# Minibinder design against MLP-like protein 34

The target is MLP-like protein 34 from Morus notabilis, possibly a single domain of it. Its binding site combines helices and loops, with nonpolar patches among charged side chains. All structures and binding effects here are computational predictions, with no experimental measurements behind them.

Target sequence: MRSLKGEVVLNLPAEKAWEMYRNDQIMSKIKPEMLAHAEYIQGDGSPGSLRLLKLGPEVNNYVKESTEKIERVESGTSVTYRVVGGDLRRMYDPYRVTFTFTPLQGKENSTCIAEWKAEYEVLNPATPPPEKARDAALGFLKWFDKFEPLSY

Starting binder, a 73-residue minibinder: MSEEERRRLSEEAETLFRLYLFAAPDPREGLPAFMEGVLGVPPEDEERYRFALRLFERYAREAEEHDRRWRGR

The two are predicted to dock like this:
């Protein structure tokens, strides 16, 4: 079992970041150039649900789409999913990602830390760790700062 | 190398090189190991190796142009 993680500071409360991440209408609008569509195609986001992500033109020459099976939810705080469909399975299986949104102590009403953590096995020892995938995920999360929470 | 072998290698390499370029921050450093271990193209198979390397360089140039286009936004 290998792991890779990263984090980014977001200029919004953890609860808001969590709500935005979990809401398909919001997720599909934050930065369409990176993430064109997010949809719970089975279930409501609880464990066992399936979520389809279609990547936008900034990313989709590398990876077109990903299907995520939700495995664990700590409401308001973290969600873990396993990638069960899409091209990433050609290099990584299992491939599990945990997103965690943590209030920044002393600035809880304005700031949070968003963490991306992948736990994975490679299909071949020559497979590189998914460092650019991490960087892309963190870059997308940072666009949460630019999104107007009252717009749908 | 036959036309069919070239076509099959091209199809496999396209997906795997695009994923490799998405994953690896310094893809040229690890390329020989990736070609041998993941694509099954060792350097002693000179004809297949040179063909796959040309495909890699094409996809790497496309990725650089693509990233430059989007980075400027």
């Amino acid at each position: 079992m290998r792991s890779l993680k990263g984090e980014v500071v977001l200029n919004l409360p953890a609860e808001k970041a969590w709500e935005m991440y979990r809401n398909d209408q919001i997720m599909s609008k934050i930065k369409p150039e990176m993430l064109a569509h997010a949809e719970y195609i089975q279930g409501d986001g609880s464990p066992g649900s399936l979520r389809l992500l279609k990547l936008g033109p900034e990313v989709n020459n590398y990876v077109k789409e990903s299907t995520e099976k939700i495995e664990r939810v700590e409401s308001g705080t973290s969600v873990t999913y396993r990638v069960v469909g899409g091209d990433l399975r050609r290099m990584y299986d299992p491939y599990r990602v945990t997103f965690t949104f943590t209030p920044l102590q002393g600035k809880e009403n304005s700031t949070c830390i968003a963490e991306w953590k992948a736990e994975y096995e490679v299909l071949n020892p020559a497979t590189p760790p998914p460092e650019k995938a991490r960087d892309a995920a963190l870059g997308f999360l940072k666009w949460f700062d630019k999104f107007e929470p009252l717009s749908y | 190398m036959s036309e069919e072998e070239r076509r099959r290698l091209s199809e496999e390499a396209e997906t795997l090189f695009r994923l490799y370029l998405f994953a690896a921050p310094d893809p040229r450093e690890g390329l020989p190991a990736f070609m041998e271990g993941v694509l099954g193209v060792p350097p002693e198979d000179e004809e297949r190796y040179r063909f796959a390397l040309r495909l890699f360089e094409r996809y790497a140039r496309e990725a650089e142009e693509h990233d430059r286009r989007w980075r400027g936004r």

The site centers on target stretches E58–V63, D87–Y92 and L123–A133. Each step changes the parent sequence, meaning the best binder so far, and is compared with it.

## 1. L16R and A63E

In the L16R/A63E variant, the binder's predicted hold on the target is much weaker. No reliable bound arrangement emerges. In the parent, L16 rests on target R90 and A63 on target Y62. Arginine may repel R90, and glutamate may crowd the aromatic ring, but the two effects cannot be separated. Both changes are dropped.

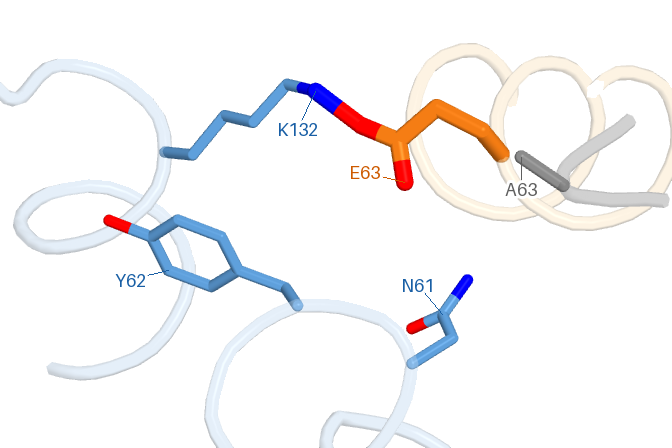
A63E near target N61, Y62 and K132, with the old side chain gray, the new one orange and target residues blue. Dashes in these pictures mark polar contacts in a single prediction; the text goes by what most predictions agree on, which may be fewer bonds.

## 2. A23P

The model suggests that A23P leaves affinity far lower than before, with no dependable binding position. A23, at the end of helix 1, forms backbone-to-backbone hydrogen bonds with target E131 and K132. Proline lacks an amide hydrogen and restricts the backbone, which probably disrupts this pairing. Alanine stays.

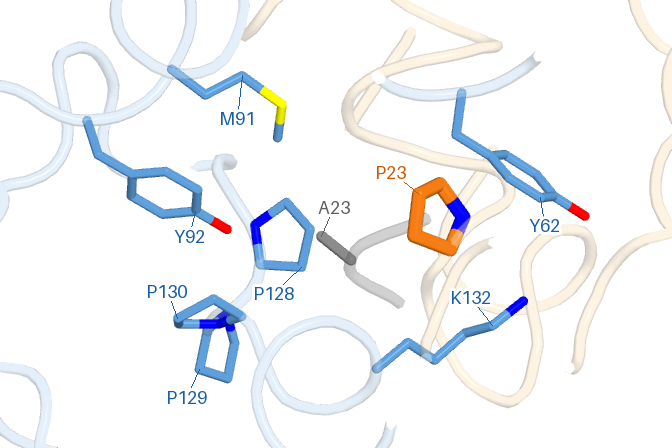
A23P, laid onto the parent's pose, with target Y62, M91, Y92, P128–P130 and K132.

## 3. R18V

For R18V, predicted affinity declines from the parent sequence. R18 only grazes target N61 and Y62. Valine packs against Y62, while binder F22 loses target A136. These small differences do not clearly explain the decline, though valine's poor fit to helices may contribute. Arginine stays.

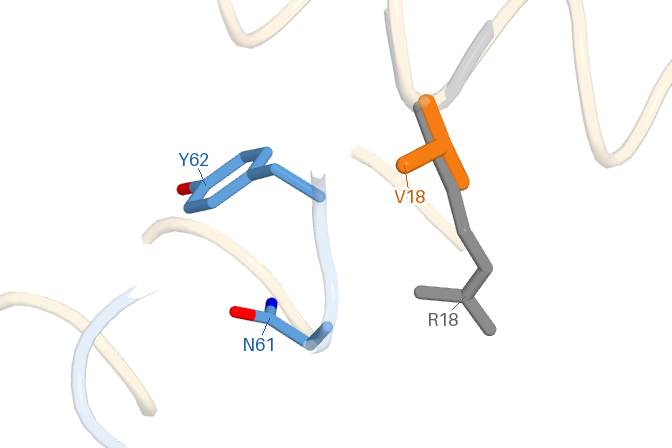
R18V beside target N61 and Y62.

## 4. Y20Q and A63R

Y20Q with A63R renders the binder less potent in the prediction. Q20 keeps tyrosine's contact with target P128, adds M91 and hydrogen-bonds to the A126 backbone. R63 trades target Y62 for packing and a hydrogen bond at N61, but brings positive charge near K132.

The binder shifts, also placing its R18 near the like-charged target K64. It loses packing on target R90 and L88, and L21's backbone bond to K132. Repulsion and displacement may outweigh the new bonds. Neither change is kept.

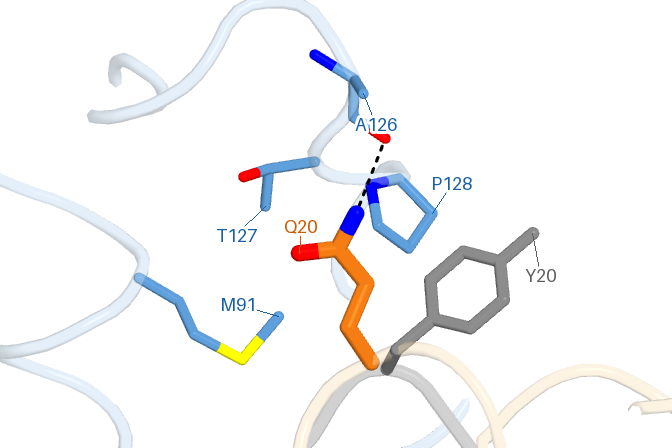
Y20Q with target M91, A126, T127 and P128.

## 5. R18K and A24S

With R18K and A24S, the modelled hold on the target is about the same. Lysine keeps the positive charge and marginal contact with target N61 and Y62, while serine sits on target P128 as alanine does. Binder F22 loses target V59 and A136 at little apparent cost. The parent sequence stands.

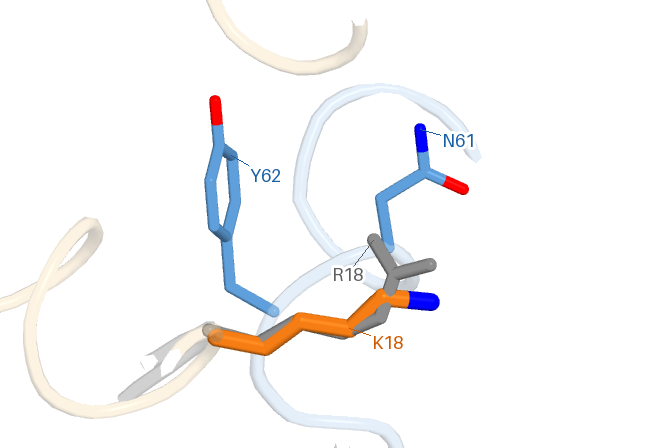
R18K beside target N61 and Y62.

## 6. F22L and P25A

The model puts affinity lower than before for F22L with P25A. F22 spans target V59, Y62, V63, A133 and A136, whereas leucine reaches only Y62 and V63. A25 retains proline's contact with target E131. Binder L16 and L19 also lose target R90. Losing the broad aromatic ring is a plausible cause, though this pair does not isolate it. Both changes are dropped.

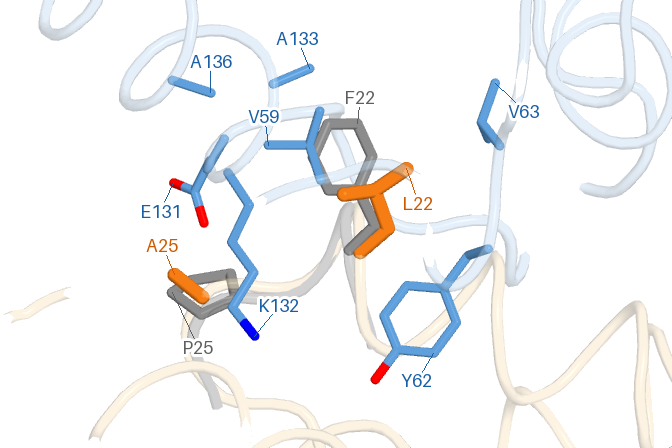
F22L and P25A with target V59, Y62, V63, E131–A133 and A136.

## 7. P25G and F34P

For P25G with F34P, predicted affinity falls steeply below that of the parent sequence. The model cannot place the binder with confidence. In the parent, P25 touches target E131 and F34 touches target P128. Glycine could loosen the loop, and proline could break helix 2 while removing an aromatic contact. Neither is carried forward.

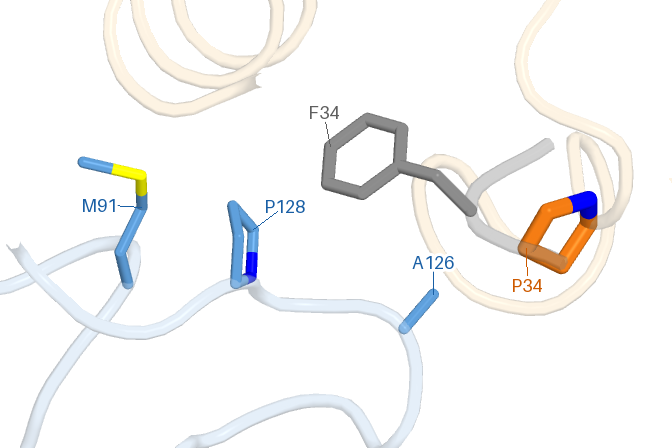
F34P near target M91, A126 and P128.

## 8. V38Y

V38Y is predicted to make the binder more potent. Valine on helix 2 touches target N124 and A126. Tyrosine packs on M91, N124 and T127 and hydrogen-bonds to T127 and the M91 backbone. Binder F34 also gains target M91, and D67 forms a salt bridge with target K132.

A long ring with a polar tip appears to suit this spot by linking two stretches of the target. V38Y enters the parent sequence.

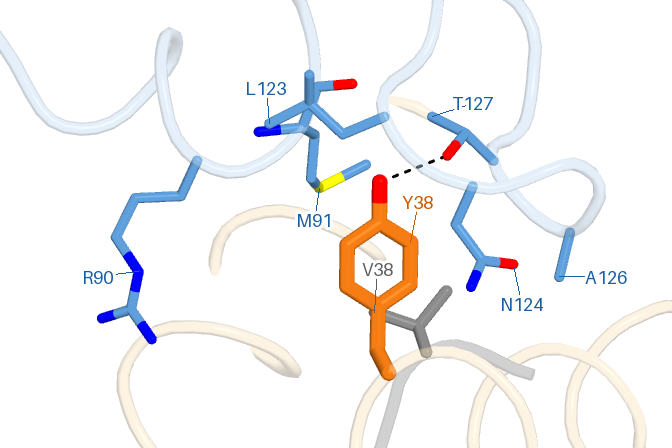
V38Y with target R90, M91, L123, N124, A126 and T127.

## 9. A23V and W70F

In the A23V/W70F variant, the computed hold on the target is stronger. V23 preserves the backbone bonds to target E131 and K132 and adds packing on P130. On helix 3, F70 keeps tryptophan's contacts with target E33, P57 and E58, although binder D67 loses its salt bridge. The added nonpolar contact may explain the gain, but neither change is tested alone. Both are carried forward.

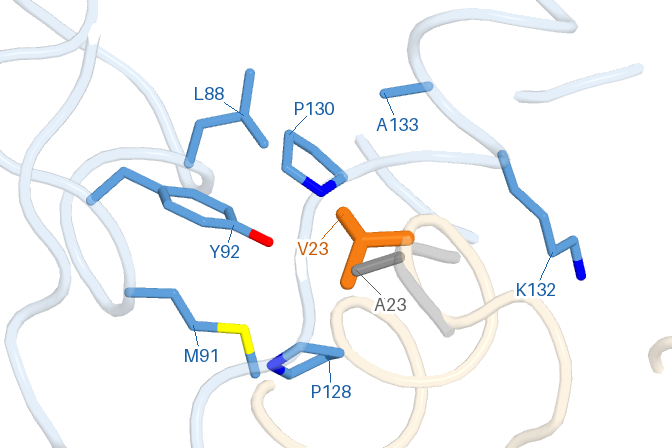
A23V with target L88, M91, Y92, P128, P130, K132 and A133.

## 10. T15S

The model suggests that T15S leaves affinity roughly where it was. Threonine on helix 1 packs against target R90, and serine hydrogen-bonds to it instead. The two interactions seem to be worth about the same here. T15 stays.

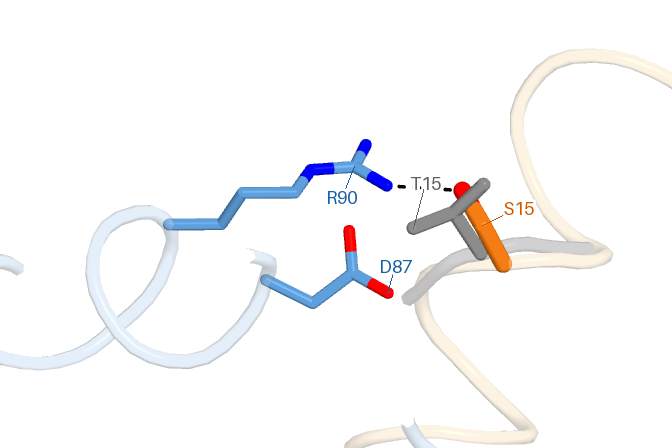
T15S beside target D87 and R90.

## 11. F22L

For F22L alone, predicted affinity drops far below that of the parent sequence. Phenylalanine contacts target Y62, V63 and A133, while leucine contacts N60 and V63. Helix 3 suffers too: A63 and D67 lose target Y62, and H66 loses its bond to the target E58 backbone. Consistent with step 6, the ring seems to fill space that leucine cannot, steadying neighboring contacts. F22 stays.

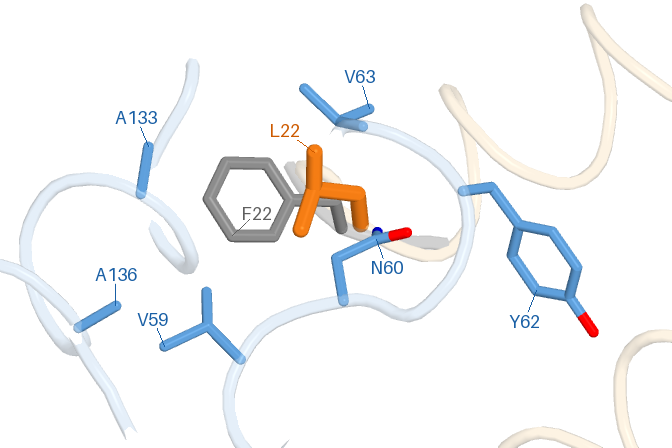
F22L with target V59, N60, Y62, V63, A133 and A136.

## 12. A24F

A24F lowers the binder's predicted potency. Alanine touches only target P128, and phenylalanine adds M91, A126 and T127. However, binder Y20 loses P128, V23 loses P130, and L21 loses its backbone bond to target K132. The ring probably displaces its neighbors, which fits the tolerance of small serine in step 5. A24 stays.

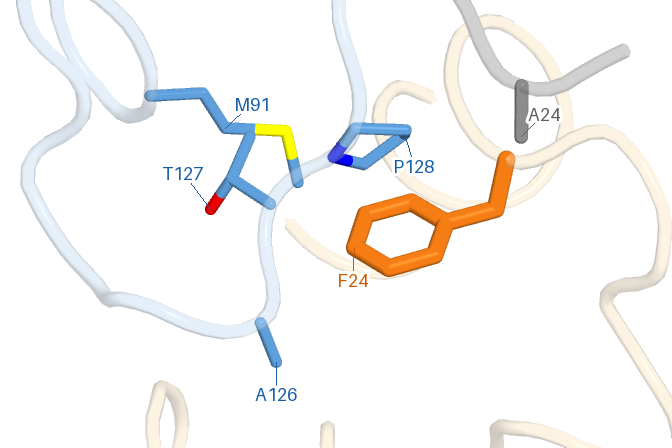
A24F with target M91, A126, T127 and P128.

## 13. H66I

With H66I, the binder's hold on the target is predicted to be stronger. Histidine packs on target E58 and N61 and hydrogen-bonds to N61 and the backbone of P57 and E58. Isoleucine gives up those bonds, keeps the packing and adds Y62, while binder D67 loses its bond to Y62. Nonpolar contact may be worth more here than polar bonds that compete with water. H66I joins the parent sequence.

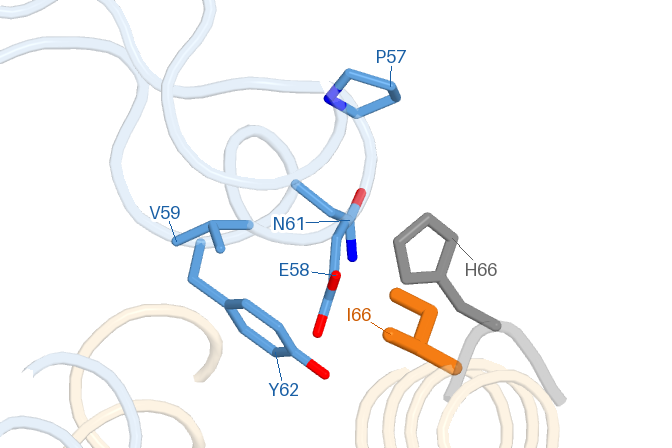
H66I with target P57, E58, V59, N61 and Y62.

## 14. L19M and F34L

The model gives L19M with F34L a lower affinity than before. M19 keeps leucine's contacts with target D87, L88 and M91 and adds V63. L34 barely reaches target M91, where phenylalanine packs, and binder Y38 loses its packing on target T127. Looser contact along helix 2 may be responsible, though methionine's part is unresolved. Both changes are dropped.

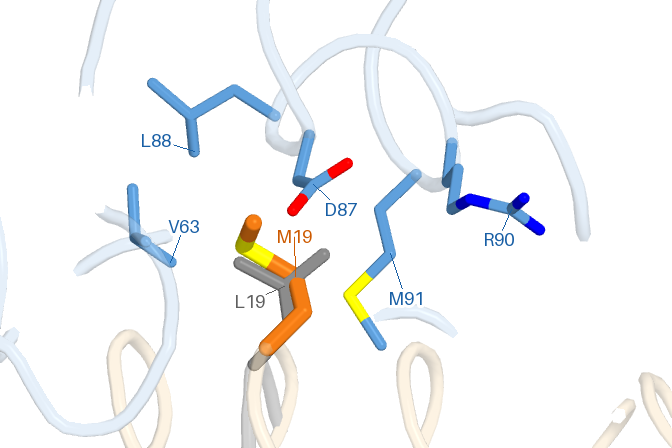
L19M with target V63, D87, L88, R90 and M91.

## 15. D67E

For D67E, predicted affinity shows no real departure from the parent sequence. By now D67 has no stable contact with the target, and the longer glutamate finds none either, which likely explains the result. D67 stays.

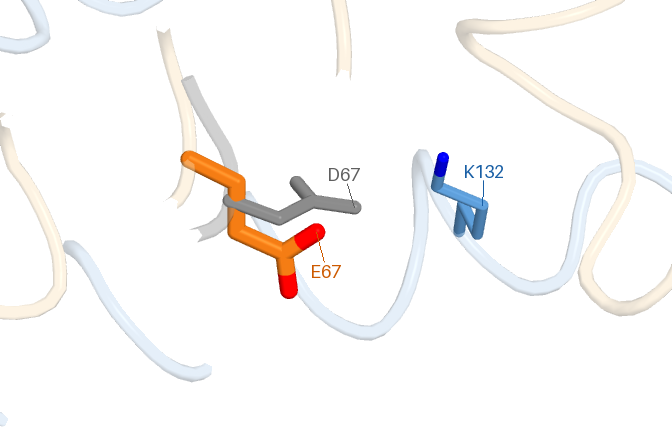
D67E near target K132.

## 16. R18Q and V23Y

R18Q with V23Y renders the binder far less potent in the model. In this parent, R18 packs on and hydrogen-bonds to target N61, while glutamine only packs on Y62. Y23 keeps valine's contacts with target Y92 and P130 and adds L88 and A133, but loses the backbone bonds to E131 and K132.

Binder L19, F22 and F34 each lose a contact too. Tyrosine may be too bulky for the backbone pairing, though R18Q could share the cost. Neither is kept.

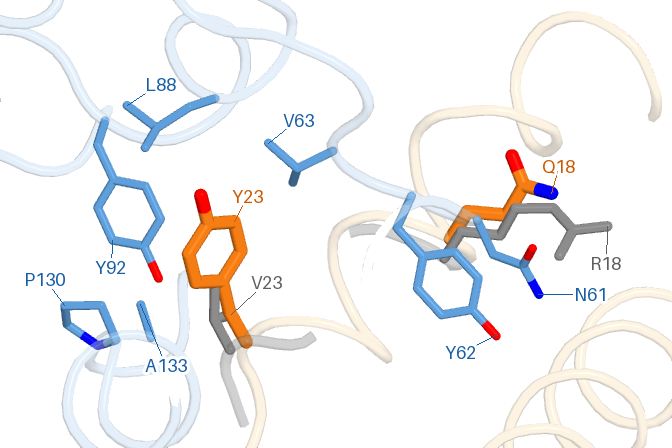
V23Y and R18Q with target N61, Y62, V63, L88, Y92, P130 and A133.

## 17. Y38D

In the Y38D variant, the expected hold on the target is much weaker. Aspartate still touches target N124 and hydrogen-bonds to T127, but loses tyrosine's packing on M91 and T127. Binder G37 also loses its backbone bond to N124. Together with step 8, this suggests that the ring's reach matters and a hydrogen bond alone is insufficient. Y38 stays.

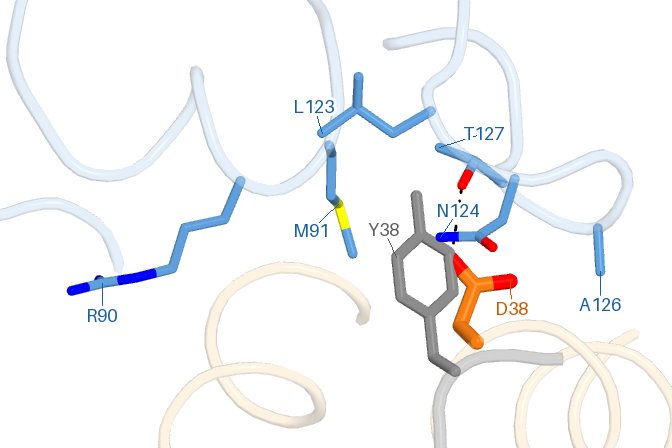
Y38D with target R90, M91, L123, N124, A126 and T127.

## Final design

The best design comes from step 13 and carries A23V, V38Y, H66I and W70F. It is predicted to bind far better than the starting binder, with a confidently modelled interface.

Final sequence: MSEEERRRLSEEAETLFRLYLFVAPDPREGLPAFMEGYLGVPPEDEERYRFALRLFERYAREAEEIDRRFRGR

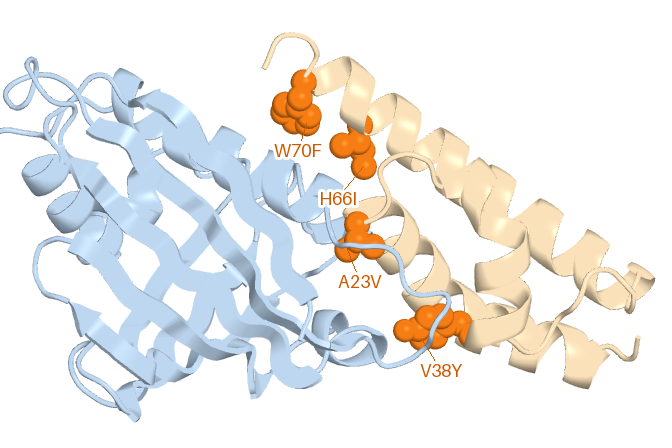
The final complex, with the target pale blue, the binder pale orange and side chains that differ from the start as orange spheres.

## What the target wants

On helix 1, the predictions favor phenylalanine at binder position 22, against target V59, Y62, V63 and A133. Position 23 suits a compact nonpolar residue that preserves backbone bonds to target E131 and K132, and neighboring position 24 suits a small one. L19 covers target D87, L88 and M91 in the best design.

On helix 2, they favor tyrosine at 38, bridging target M91 and T127, with F34 retained beside it. On helix 3, they favor isoleucine at 66 against target E58, N61 and Y62. Binder positions 15 and 67 tolerate conservative changes.

The predictions argue against leucine at 22, proline at 23, a large ring at 24, valine at 18 and aspartate at 38. Paired changes also caution, less firmly, against tyrosine at 23, proline or leucine at 34, and charge at 16 or 63. Extra contacts appear most useful when they leave the existing backbone bonds and aromatic packing intact.